Antibody substitutions against a peptidase A2 domain-containing protein

The target is a peptidase A2 domain-containing protein from Candidatus Marsarchaeota, possibly just one domain of it: MFFCEIYCVGSFKVKAKVRAVEGSKSIEVELLVDSGSTYTVLPQSVLNDLGVIPKSDVKLKIADGSTIVRKKGEVVLEIDGNSVTTQVVFGNEGVYLLGSVTMEEMALTPDLINKKLVPVEAYMMLV

The starting antibody Fv, with each chain numbered sequentially (H: for heavy, L: for light, no prefix for the target), is: VH: QVQLQQWGAGLLKPSETLSLTCAVYGGSMDRAFWSWIRQPPGKGLEWIGEINQYFPPNYNPSLKSRVTMSVDTSKNQFSLKVSSVTAADTAVYFCARSDFLAQYMDVWGKGTTVTVSS VL: QSVLTQPPSASGTPGQRVSISCSGSSSNIGGYPVWWYQQLPGTAPKLLIFDNKLRPSGVPDRFSGSKSGTSASLAISGLRSEDEADYYCAAYDSSLPAKVFGTGTKVTVL

Co-folded model of the target and the binder:
């Protein structure tokens, strides 16, 4: 019961197409929807093969509370025909995560009961 | 403070299947890779592979044809099978937790000695 | 045929500095983070260094890691008798692909 609250959010995967901003090569991947991850994470080898250029550093907290530094770049990511340019972390091999920043940029939120991403309207209030 | 406890048959005959289980205490199996590593007597460490419930398993290519790993999230356990064993599979086998993002192995089981008779 | 090569042994007296090299290639150390493990006799390995140079909580700062090109190094300053152990580097290798351990170095305290 107690540790269920940390991971009771049912995880699911979504298909996405990914390419470098100035590249034509695109790949399809499955991303684990993870609201606990700020940024989208893809393996370093995948991003290098796409020609994604590292632009900045990012600090990440890992499971033991330690902080690591990774490179971050930009990709064009498409889910269900909708595309955004989003930041992506050059991550460890075998790790494919859809981060909360990317989901917010796409105006999507997880429906954990039906295990899918659903639209949410982004608001800018003008009076 | 995650802890790992491992068990399985320690003495095998050639051609049998090695089967080991590792139980995870004090934490969820989510957001980690669960690894098996072996060490033949007097020799170095060899990574066998890793598994997570959401991603396909990753196996050492030198062993891939004989290795199967599985996760049982209902029991908070993961397991290793190595088919068609020979004396070359004699080793201490360790289970370990690998961090999801940094991929270092930070929690280790105490090891299980497996001997394959000649 | 290990892809990560270490000297088989190293030694020092108490208080000395000992360094252990780990030689790799562009497919492993040259492109990916390096880990170091300490294995005391009869025990499981223990993480000593991750991400090339970071220490987990509880590892003394007399252990340090570094990386240059396709090689990495672990240094032990202020050597103590309890440091007598086997030391392994490790990294991901993209050409295999697999995680790999170095050949191991036995550190003896004289």
């Amino acid at each position: 019961m107690f540790f269920c609250e940390i991971y009771c959010v049912g995880s699911f995967k979504v298909k996405a197409k990914v390419r470098a901003v100035e590249g034509s090569k695109s790949i399809e991947v499955e991303l684990l929807v993870d609201s606990g991850s700020t940024y989208t994470v893809l393996p370093q080898s995948v991003l290098n093969d796409l020609g994604v250029i590292p632009k900045s550093d990012v600090k990440l907290k890992i499971a033991d509370g330690s902080t690591i530094v990774r490179k971050k770049g930009e990709v064009v990511l498409e889910i269900d025909g909708n595309s955004v340019t989003t930041q992506v972390v050059f991550g460890n091999e075998g790790v494919y995560l859809l981060g909360s920043v990317t989901m917010e940029e796409m105006a999507l939120t997880p429906d954990l009961i039906n295990k899918k991403l659903v639209p949410v309207e982004a608001y800018m209030m003008l009076v | 403070q995650v802890q790992l406890q491992q068990w399985g048959a320690g003495l095998l005959k050639p051609s049998e299947t090695l089967s080991l289980t590792c139980a995870v205490y004090g934490g969820s199996m989510d957001r980690a890779f669960w690894s098996w590593i072996r060490q033949p007597p007097g020799k170095g460490l060899e990574w066998i592979g890793e598994i997570n419930q959401y991603f396909p398993p990753n196996y050492n290519p030198s062993l891939k044809s004989r290795v199967t790993m599985s996760v049982d999230t209902s029991k908070n356990q993961f397991s290793l099978k190595v088919s068609s064993v020979t004396a070359a599979d004699t080793a201490v086998y360790f289970c370990a937790r690998s961090d999801f993002l940094a991929q270092y192995m930070d929690v280790w089981g105490k090891g299980t000695t497996v001997t394959v008779s000649s | 045929q290990s892809v990560l090569t270490q000297p088989p042994s190293a030694s020092g007296t108490p208080g000395q500095r000992v360094s252990i090299s780990c030689s790799g290639s562009s497919s492993n150390i040259g492109g990916y983070p390096v880990w170091w493990y300490q294995q005391l006799p009869g025990t499981a390995p223990k993480l000593l260094i991750f991400d090339n140079k970071l220490r987990p909580s509880g590892v003394p700062d007399r252990f340090s890691g570094s990386k240059s090109g396709t090689s990495a190094s672990l240094a032990i300053s202020g050597l103590r008798s309890e440091d007598e152990a086997d030391y392994y580097c490790a990294a991901y290798d993209s050409s295999l692909p697999a995680k790999v351990f170095g050949t191991g170095t036995k550190v003896t305290v004289l």

All structures and binding effects here are computed estimates that await experimental confirmation.

Which way does binding move with leucine in place of H:Gln53, a CDR-H2 residue with no lasting target contact? Predicted binding improves, and this mutant becomes the current lead. Leucine makes no lasting contact either. Elsewhere, H:Ala102 gains a backbone hydrogen bond to Asn92, while H:Phe55, H:Gln103 and H:Tyr104 give up contacts. The benefit is presumably indirect, and the contacts do not explain it.

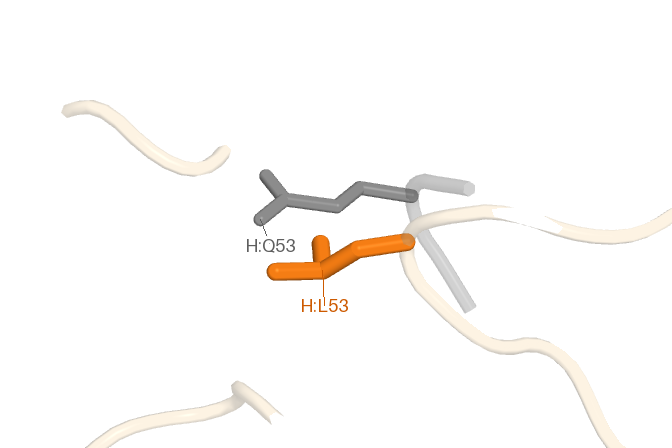
Leucine in place of H:Gln53, with the old side chain gray and the new one orange; target residues, blue in close-ups, are too distant to appear here. Only one of the repeated predictions is pictured each time, with dashes for its possible hydrogen bonds; the text goes by what most predictions agree on, which may be fewer bonds.

Take isoleucine in place of L:Leu54, which grazes Thr67, and histidine in place of L:Tyr92, which rests on Glu93: does binding drop? No, it is predicted to hold steady, and the current lead stays. Isoleucine brushes Thr67 and Ile68, and histidine still lies against Glu93. Each new side chain seems to do much the same job as the old.

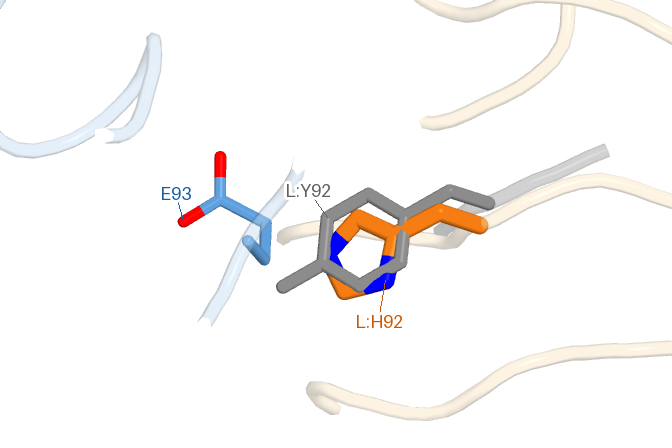
Histidine in place of L:Tyr92, beside target Glu93.

H:Phe33 sits against Val95, and the backbone of L:Gly31 hydrogen-bonds to Gln44. With valine in place of H:Phe33 and leucine in place of L:Gly31, does binding go down? Yes, predicted binding goes down. Leucine keeps the backbone bond, but valine only skims Asn92 and no longer covers Val95. Losing the ring's reach is the likelier cause, although neither substitution is tested alone.

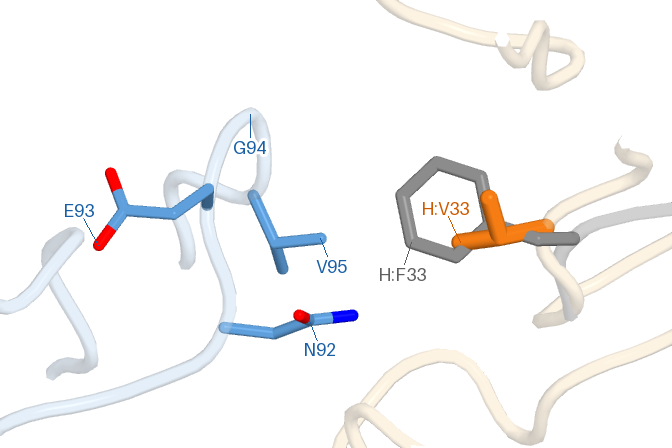
Valine in place of H:Phe33, with target Asn92, Glu93, Gly94 and Val95.

What happens to binding with alanine in place of H:Tyr104, a CDR-H3 residue in light contact with Ile62, Asp64, Ser66 and Ile68? Computed binding deteriorates. Alanine has no lasting contact, and the same loop loses hydrogen bonds to Ala63, Arg70 and Asn92. Even a loosely seated ring may fill space that helps hold the loop in position.

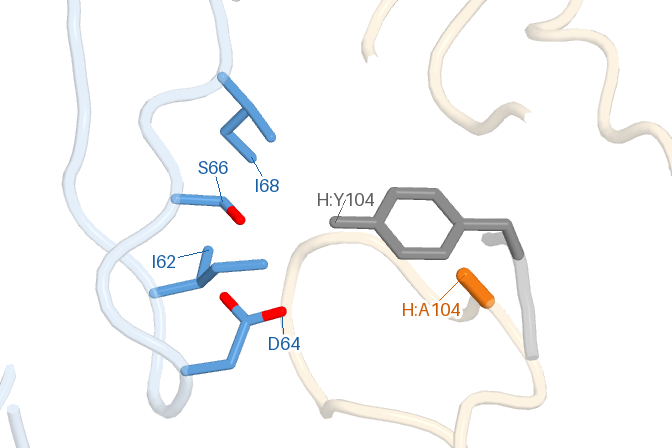
Alanine in place of H:Tyr104, with target Ile62, Asp64, Ser66 and Ile68.

Consider threonine in place of H:Gln103, which leans on Asn92: does binding drop? No, it holds steady in the prediction, and the substitution is not kept. The shorter threonine only brushes Asn92, and nothing else is gained or lost, suggesting that glutamine's contact contributes little.

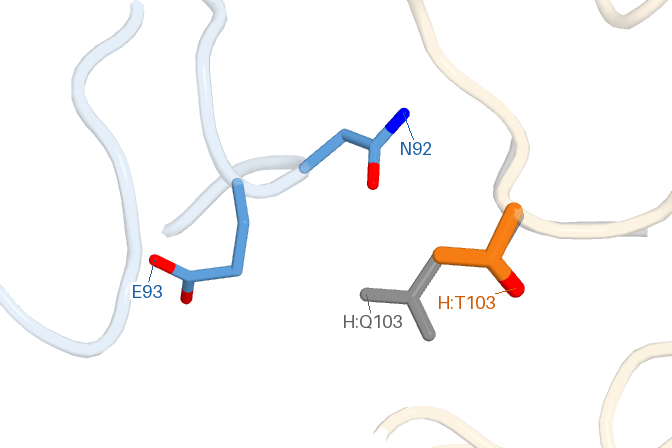
Threonine in place of H:Gln103, near target Asn92 and Glu93.

H:Phe100 covers Val95 and makes a backbone hydrogen bond to Asn92, while L:Asp51 touches Ile68 and forms a salt bridge with Arg70. With tyrosine in place of H:Phe100 and serine in place of L:Asp51, does binding go down? Yes, predicted binding falls sharply. Tyrosine contacts Val95 and Leu97 and hydrogen-bonds to the backbone of Gly94 and Tyr96, and serine hydrogen-bonds to Arg70. These bonds may not repay the loss of a charge pair or the cost of burying a hydroxyl, but the two effects cannot be separated.

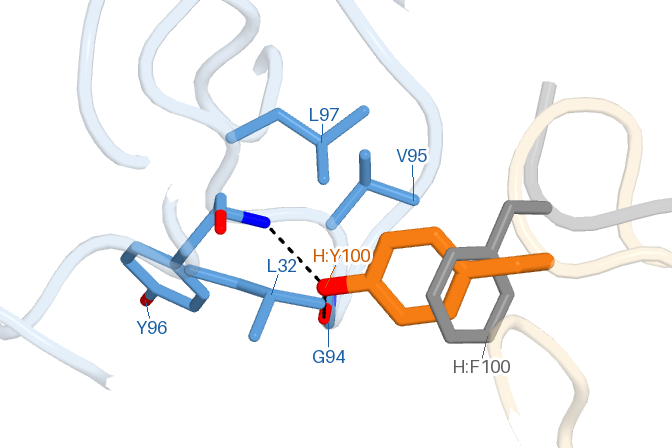
Tyrosine in place of H:Phe100, with target Gly94, Val95, Tyr96 and Leu97.

In which direction does binding change with leucine in place of H:Phe55, the CDR-H2 ring lying against Tyr96? Modelled binding deteriorates greatly. Leucine still meets Tyr96, but the antibody shifts on the target. H:Phe33 leaves Val95, and CDR-H3 loses hydrogen bonds to Ala63 and Asn92, though other contacts form. A flat aromatic face here may help set the orientation of the whole Fv.

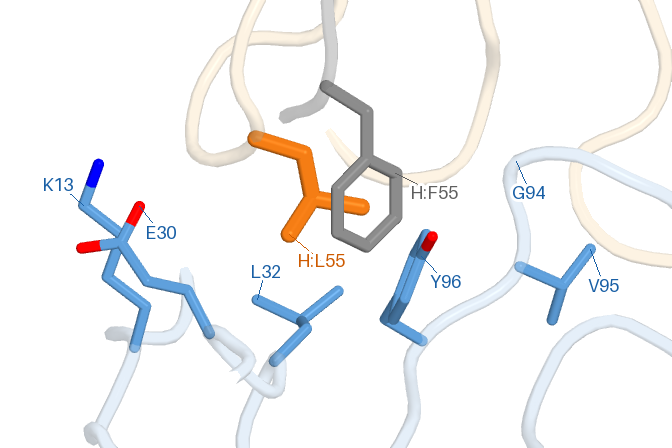
Leucine in place of H:Phe55, with target Lys13, Leu32, Val95 and Tyr96.

H:Ala102 makes a backbone hydrogen bond to Asn92, and L:Asp51 pairs with Arg70 beside Ile68. Given threonine in place of H:Ala102 and glutamine in place of L:Asp51, does binding drop? Yes, it is predicted to drop. Threonine trades the Asn92 bond for contact with Ile62, and the neutral glutamine only grazes Ile68 and Arg70. Either the lost backbone bond or the lost salt bridge could be responsible.

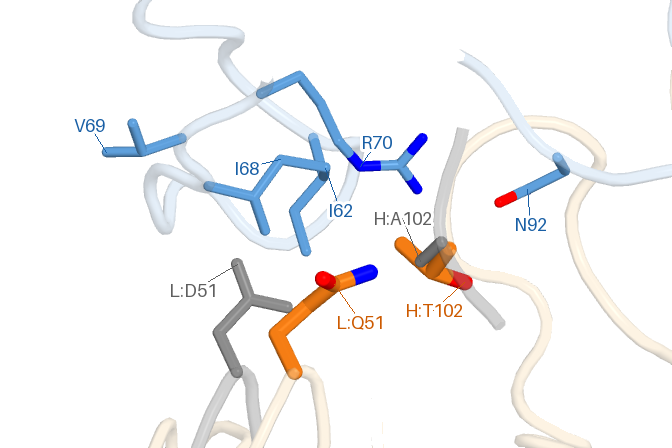
Threonine in place of H:Ala102 and glutamine in place of L:Asp51, with target Ile62, Ile68, Arg70 and Asn92.

H:Arg97, at the base of CDR-H3, has no lasting target contact, whereas H:Phe100 engages Asn92 and Val95. Does binding go down with isoleucine in place of H:Arg97 and leucine in place of H:Phe100? Yes, computed binding goes down a long way. Isoleucine stays off the target and leucine keeps the old contacts, so these explain little. H:Leu101 does leave Ile62, hinting that one or both substitutions disturb the loop's shape.

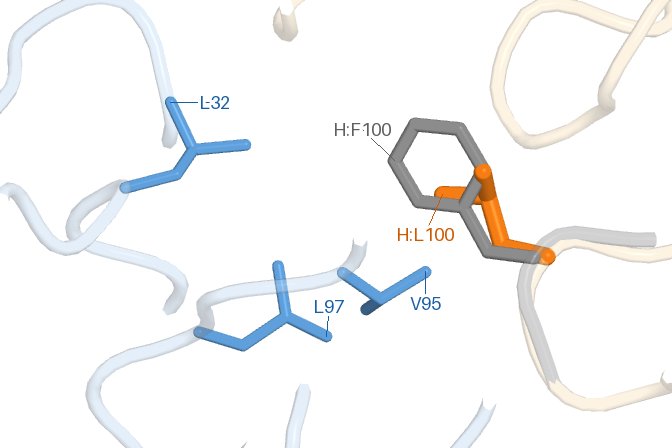
Leucine in place of H:Phe100, with target Leu32, Val95 and Leu97.

H:Arg31 in CDR-H1 forms a salt bridge with Asp34, and H:Phe55 rests on Tyr96. How does binding respond to tyrosine in place of H:Arg31 and asparagine in place of H:Phe55? Predicted binding deteriorates. Tyrosine lies against Leu32 and Asp34 and hydrogen-bonds to the latter, while asparagine scarcely reaches Gly94 and Tyr96. The mutant gives up both a charge pair and a contact between rings, and either may matter.

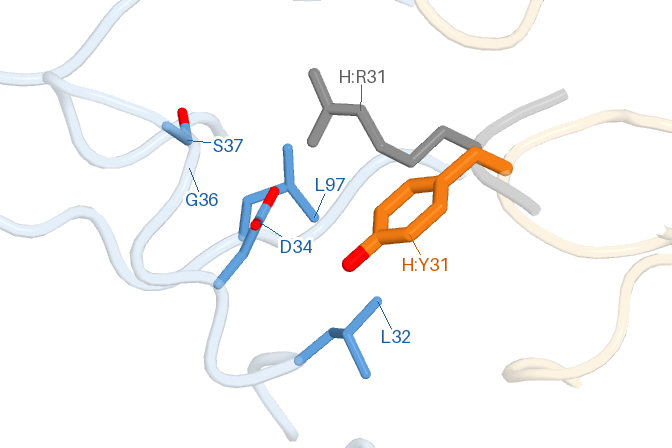
Tyrosine in place of H:Arg31, with target Leu32, Asp34, Gly36 and Ser37.

Take tyrosine in place of H:Asp30, which has no lasting contact in the current lead, and leucine in place of H:Arg31, the partner of Asp34: does binding drop? Yes, modelled binding drops. Tyrosine finds Val9, and leucine settles against Glu5 and Cys8. These contacts apparently cannot make up for the salt bridge, although the arginine's own share is not isolated.

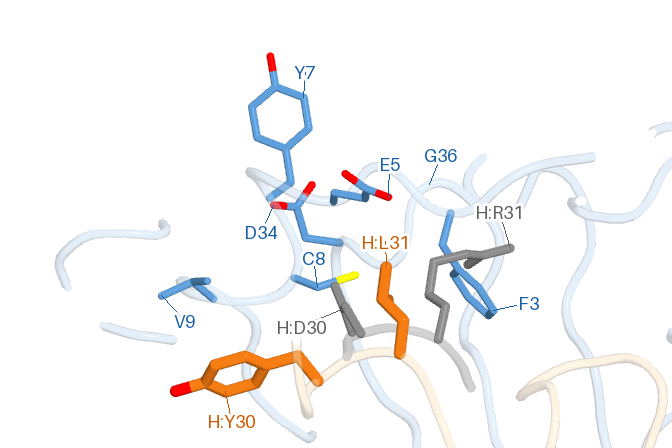
Tyrosine in place of H:Asp30 and leucine in place of H:Arg31, with target Glu5, Cys8, Val9 and Asp34.

H:Gln103 leans on Asn92, and L:Pro97 in CDR-L3 has no lasting target contact. With tyrosine in place of H:Gln103 and serine in place of L:Pro97, does binding go down? No, predicted binding goes up instead, and both substitutions join the current lead. Tyrosine keeps the Asn92 contact, and serine stays off the target. Hydrogen bonds form from H:Tyr104 to Asp64 and from L:Tyr32 to Glu93, though H:Leu101 loses its backbone bond to Asn92. The broader ring, a freer CDR-L3 or both may help neighboring side chains settle.

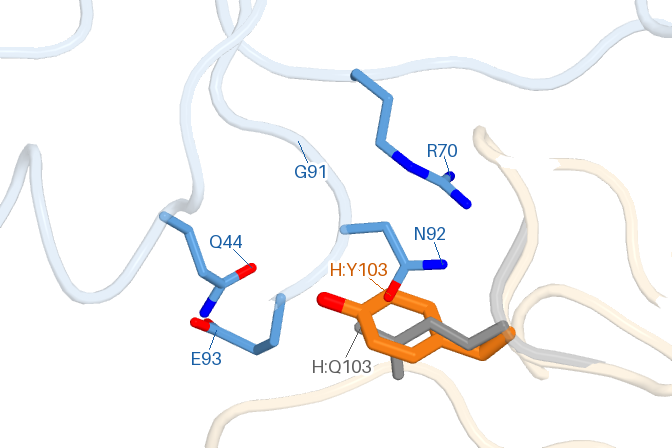
Tyrosine in place of H:Gln103, with target Gln44, Arg70, Asn92 and Glu93.

Which way does binding move with isoleucine in place of H:Phe55, still seated on Tyr96 in the current lead? Computed binding deteriorates severely. Isoleucine contacts Gly94 instead of Tyr96, and H:Tyr104 loses its bond to Asp64. As with leucine, being hydrophobic does not seem to be enough at this position.

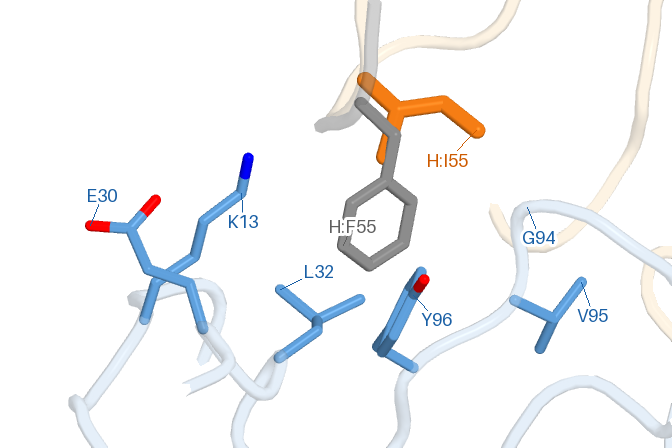
Isoleucine in place of H:Phe55, with target Leu32, Gly94, Val95 and Tyr96.

Consider threonine in place of H:Phe55, at the same contact with Tyr96: does binding drop? Yes, predicted binding drops. Threonine makes only glancing contact with Lys13 and Gly94, which again suggests that the ring matters. The contacts do not explain why this small polar residue costs less than isoleucine.

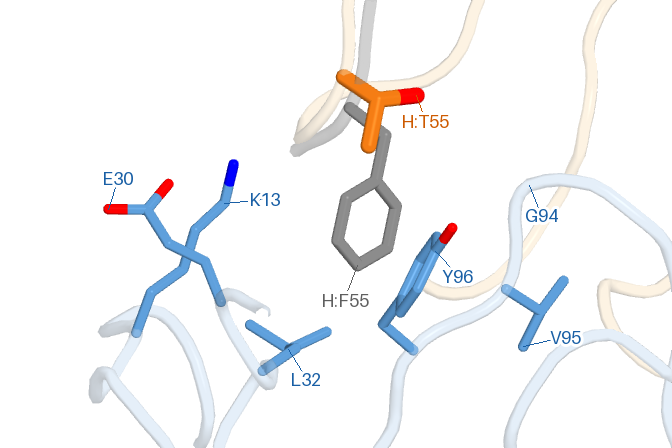
Threonine in place of H:Phe55, with target Lys13, Gly94 and Tyr96.

H:Tyr104 hydrogen-bonds to Asp64, and H:Asp106 holds a like charge near that same residue. Does binding go down with phenylalanine in place of H:Tyr104 and glycine in place of H:Asp106? No, it is expected to stay level, and the current lead is unchanged. Phenylalanine lacks the bonding hydroxyl but rests on Ile62, and glycine makes no lasting contact. Nonpolar contact and reduced repulsion may offset the lost bond, or each effect may be small.

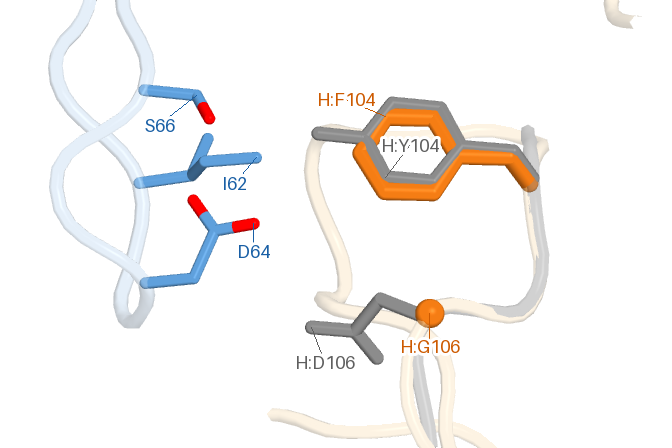
Phenylalanine in place of H:Tyr104 and glycine in place of H:Asp106, with target Ile62, Asp64 and Ser66.

L:Tyr32 lies across Gln44 and Glu93, hydrogen-bonding to the latter, and L:Asp51 meets Ile68 and Arg70. What happens to binding with glutamate in place of L:Tyr32 and serine in place of L:Asp51? Predicted binding deteriorates steeply. Glutamate only brushes Gln44, serine only brushes Ile68, and both the Arg70 salt bridge and the bond from L:Gly31 to Gln44 disappear. The light chain probably loses its hold on both patches, and an acid near Glu93 may add repulsion.

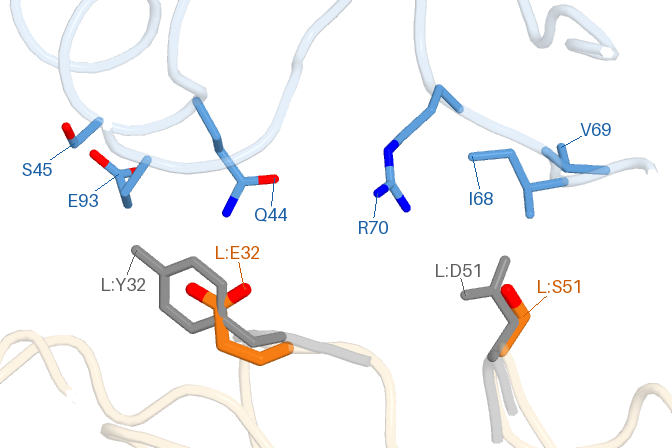
Glutamate in place of L:Tyr32 and serine in place of L:Asp51, with target Gln44, Ile68, Arg70 and Glu93.

Take phenylalanine in place of H:Ala32, a CDR-H1 residue without lasting target contact, and tryptophan in place of H:Tyr104, which bonds to Asp64: does binding drop? No, computed binding climbs, and this mutant becomes the current lead. Phenylalanine reaches Ala63, and tryptophan spans Ile62 and Ile68. The added nonpolar contact plausibly outweighs losing the Asp64 bond and a backbone bond from H:Leu101 to Arg70, though neither ring can be credited alone.

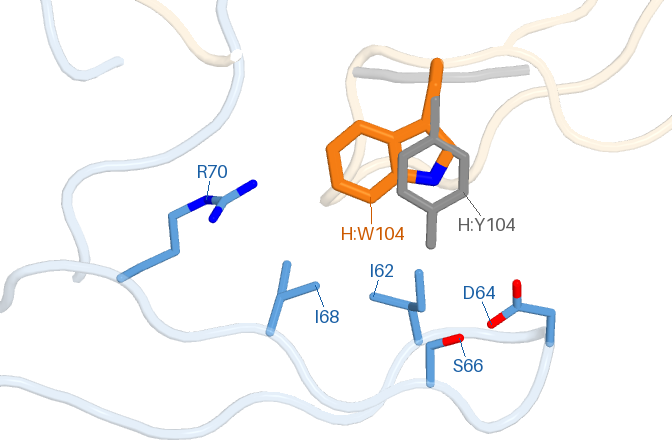
Tryptophan in place of H:Tyr104, with target Ile62, Asp64, Ile68 and Arg70.

This last mutant is the best overall and is predicted to bind far better than the starting antibody. It carries H:Phe32, H:Leu53, H:Tyr103, H:Trp104 and L:Ser97.

Its sequence is: VH: QVQLQQWGAGLLKPSETLSLTCAVYGGSMDRFFWSWIRQPPGKGLEWIGEINLYFPPNYNPSLKSRVTMSVDTSKNQFSLKVSSVTAADTAVYFCARSDFLAYWMDVWGKGTTVTVSS VL: QSVLTQPPSASGTPGQRVSISCSGSSSNIGGYPVWWYQQLPGTAPKLLIFDNKLRPSGVPDRFSGSKSGTSASLAISGLRSEDEADYYCAAYDSSLSAKVFGTGTKVTVL

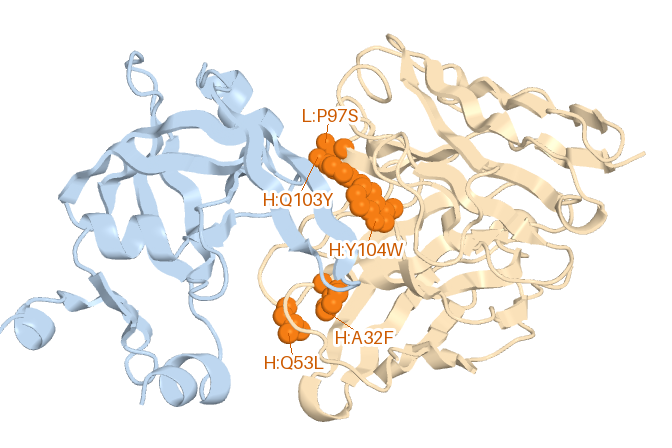
The whole final complex, with the target pale blue, the antibody pale orange and the side chains that differ from the start as orange spheres.

The predictions favor aromatic side chains on two patches of this target. Around Val95, Tyr96 and Leu97, they favor phenylalanine at H:33, H:55 and H:100. The evidence is clearest for H:Phe55, where leucine, isoleucine and threonine each lower predicted binding on their own. Along Leu60, Ile62, Ala63 and Ile68, the favored design presents a broad nonpolar surface made of H:Phe32, H:Leu101, H:Trp104 and L:Phe50. At H:104, a large ring appears more useful than a hydrogen bond to Asp64.

Around these patches, the predictions favor complementary charges, with H:Arg31 facing Asp34 and L:Asp51 facing Arg70, although both inferences rest on paired substitutions. They also favor keeping L:Tyr32 across Gln44 and Glu93, and a CDR-H3 that offers Asn92 its backbone and the ring of H:Tyr103. Positions without direct contact can count too, as H:Leu53 shows. On this computed evidence, avoid exchanging the central rings for aliphatic or small residues, neutralizing the salt bridges, or assuming that a newly formed contact will repay the one it replaces.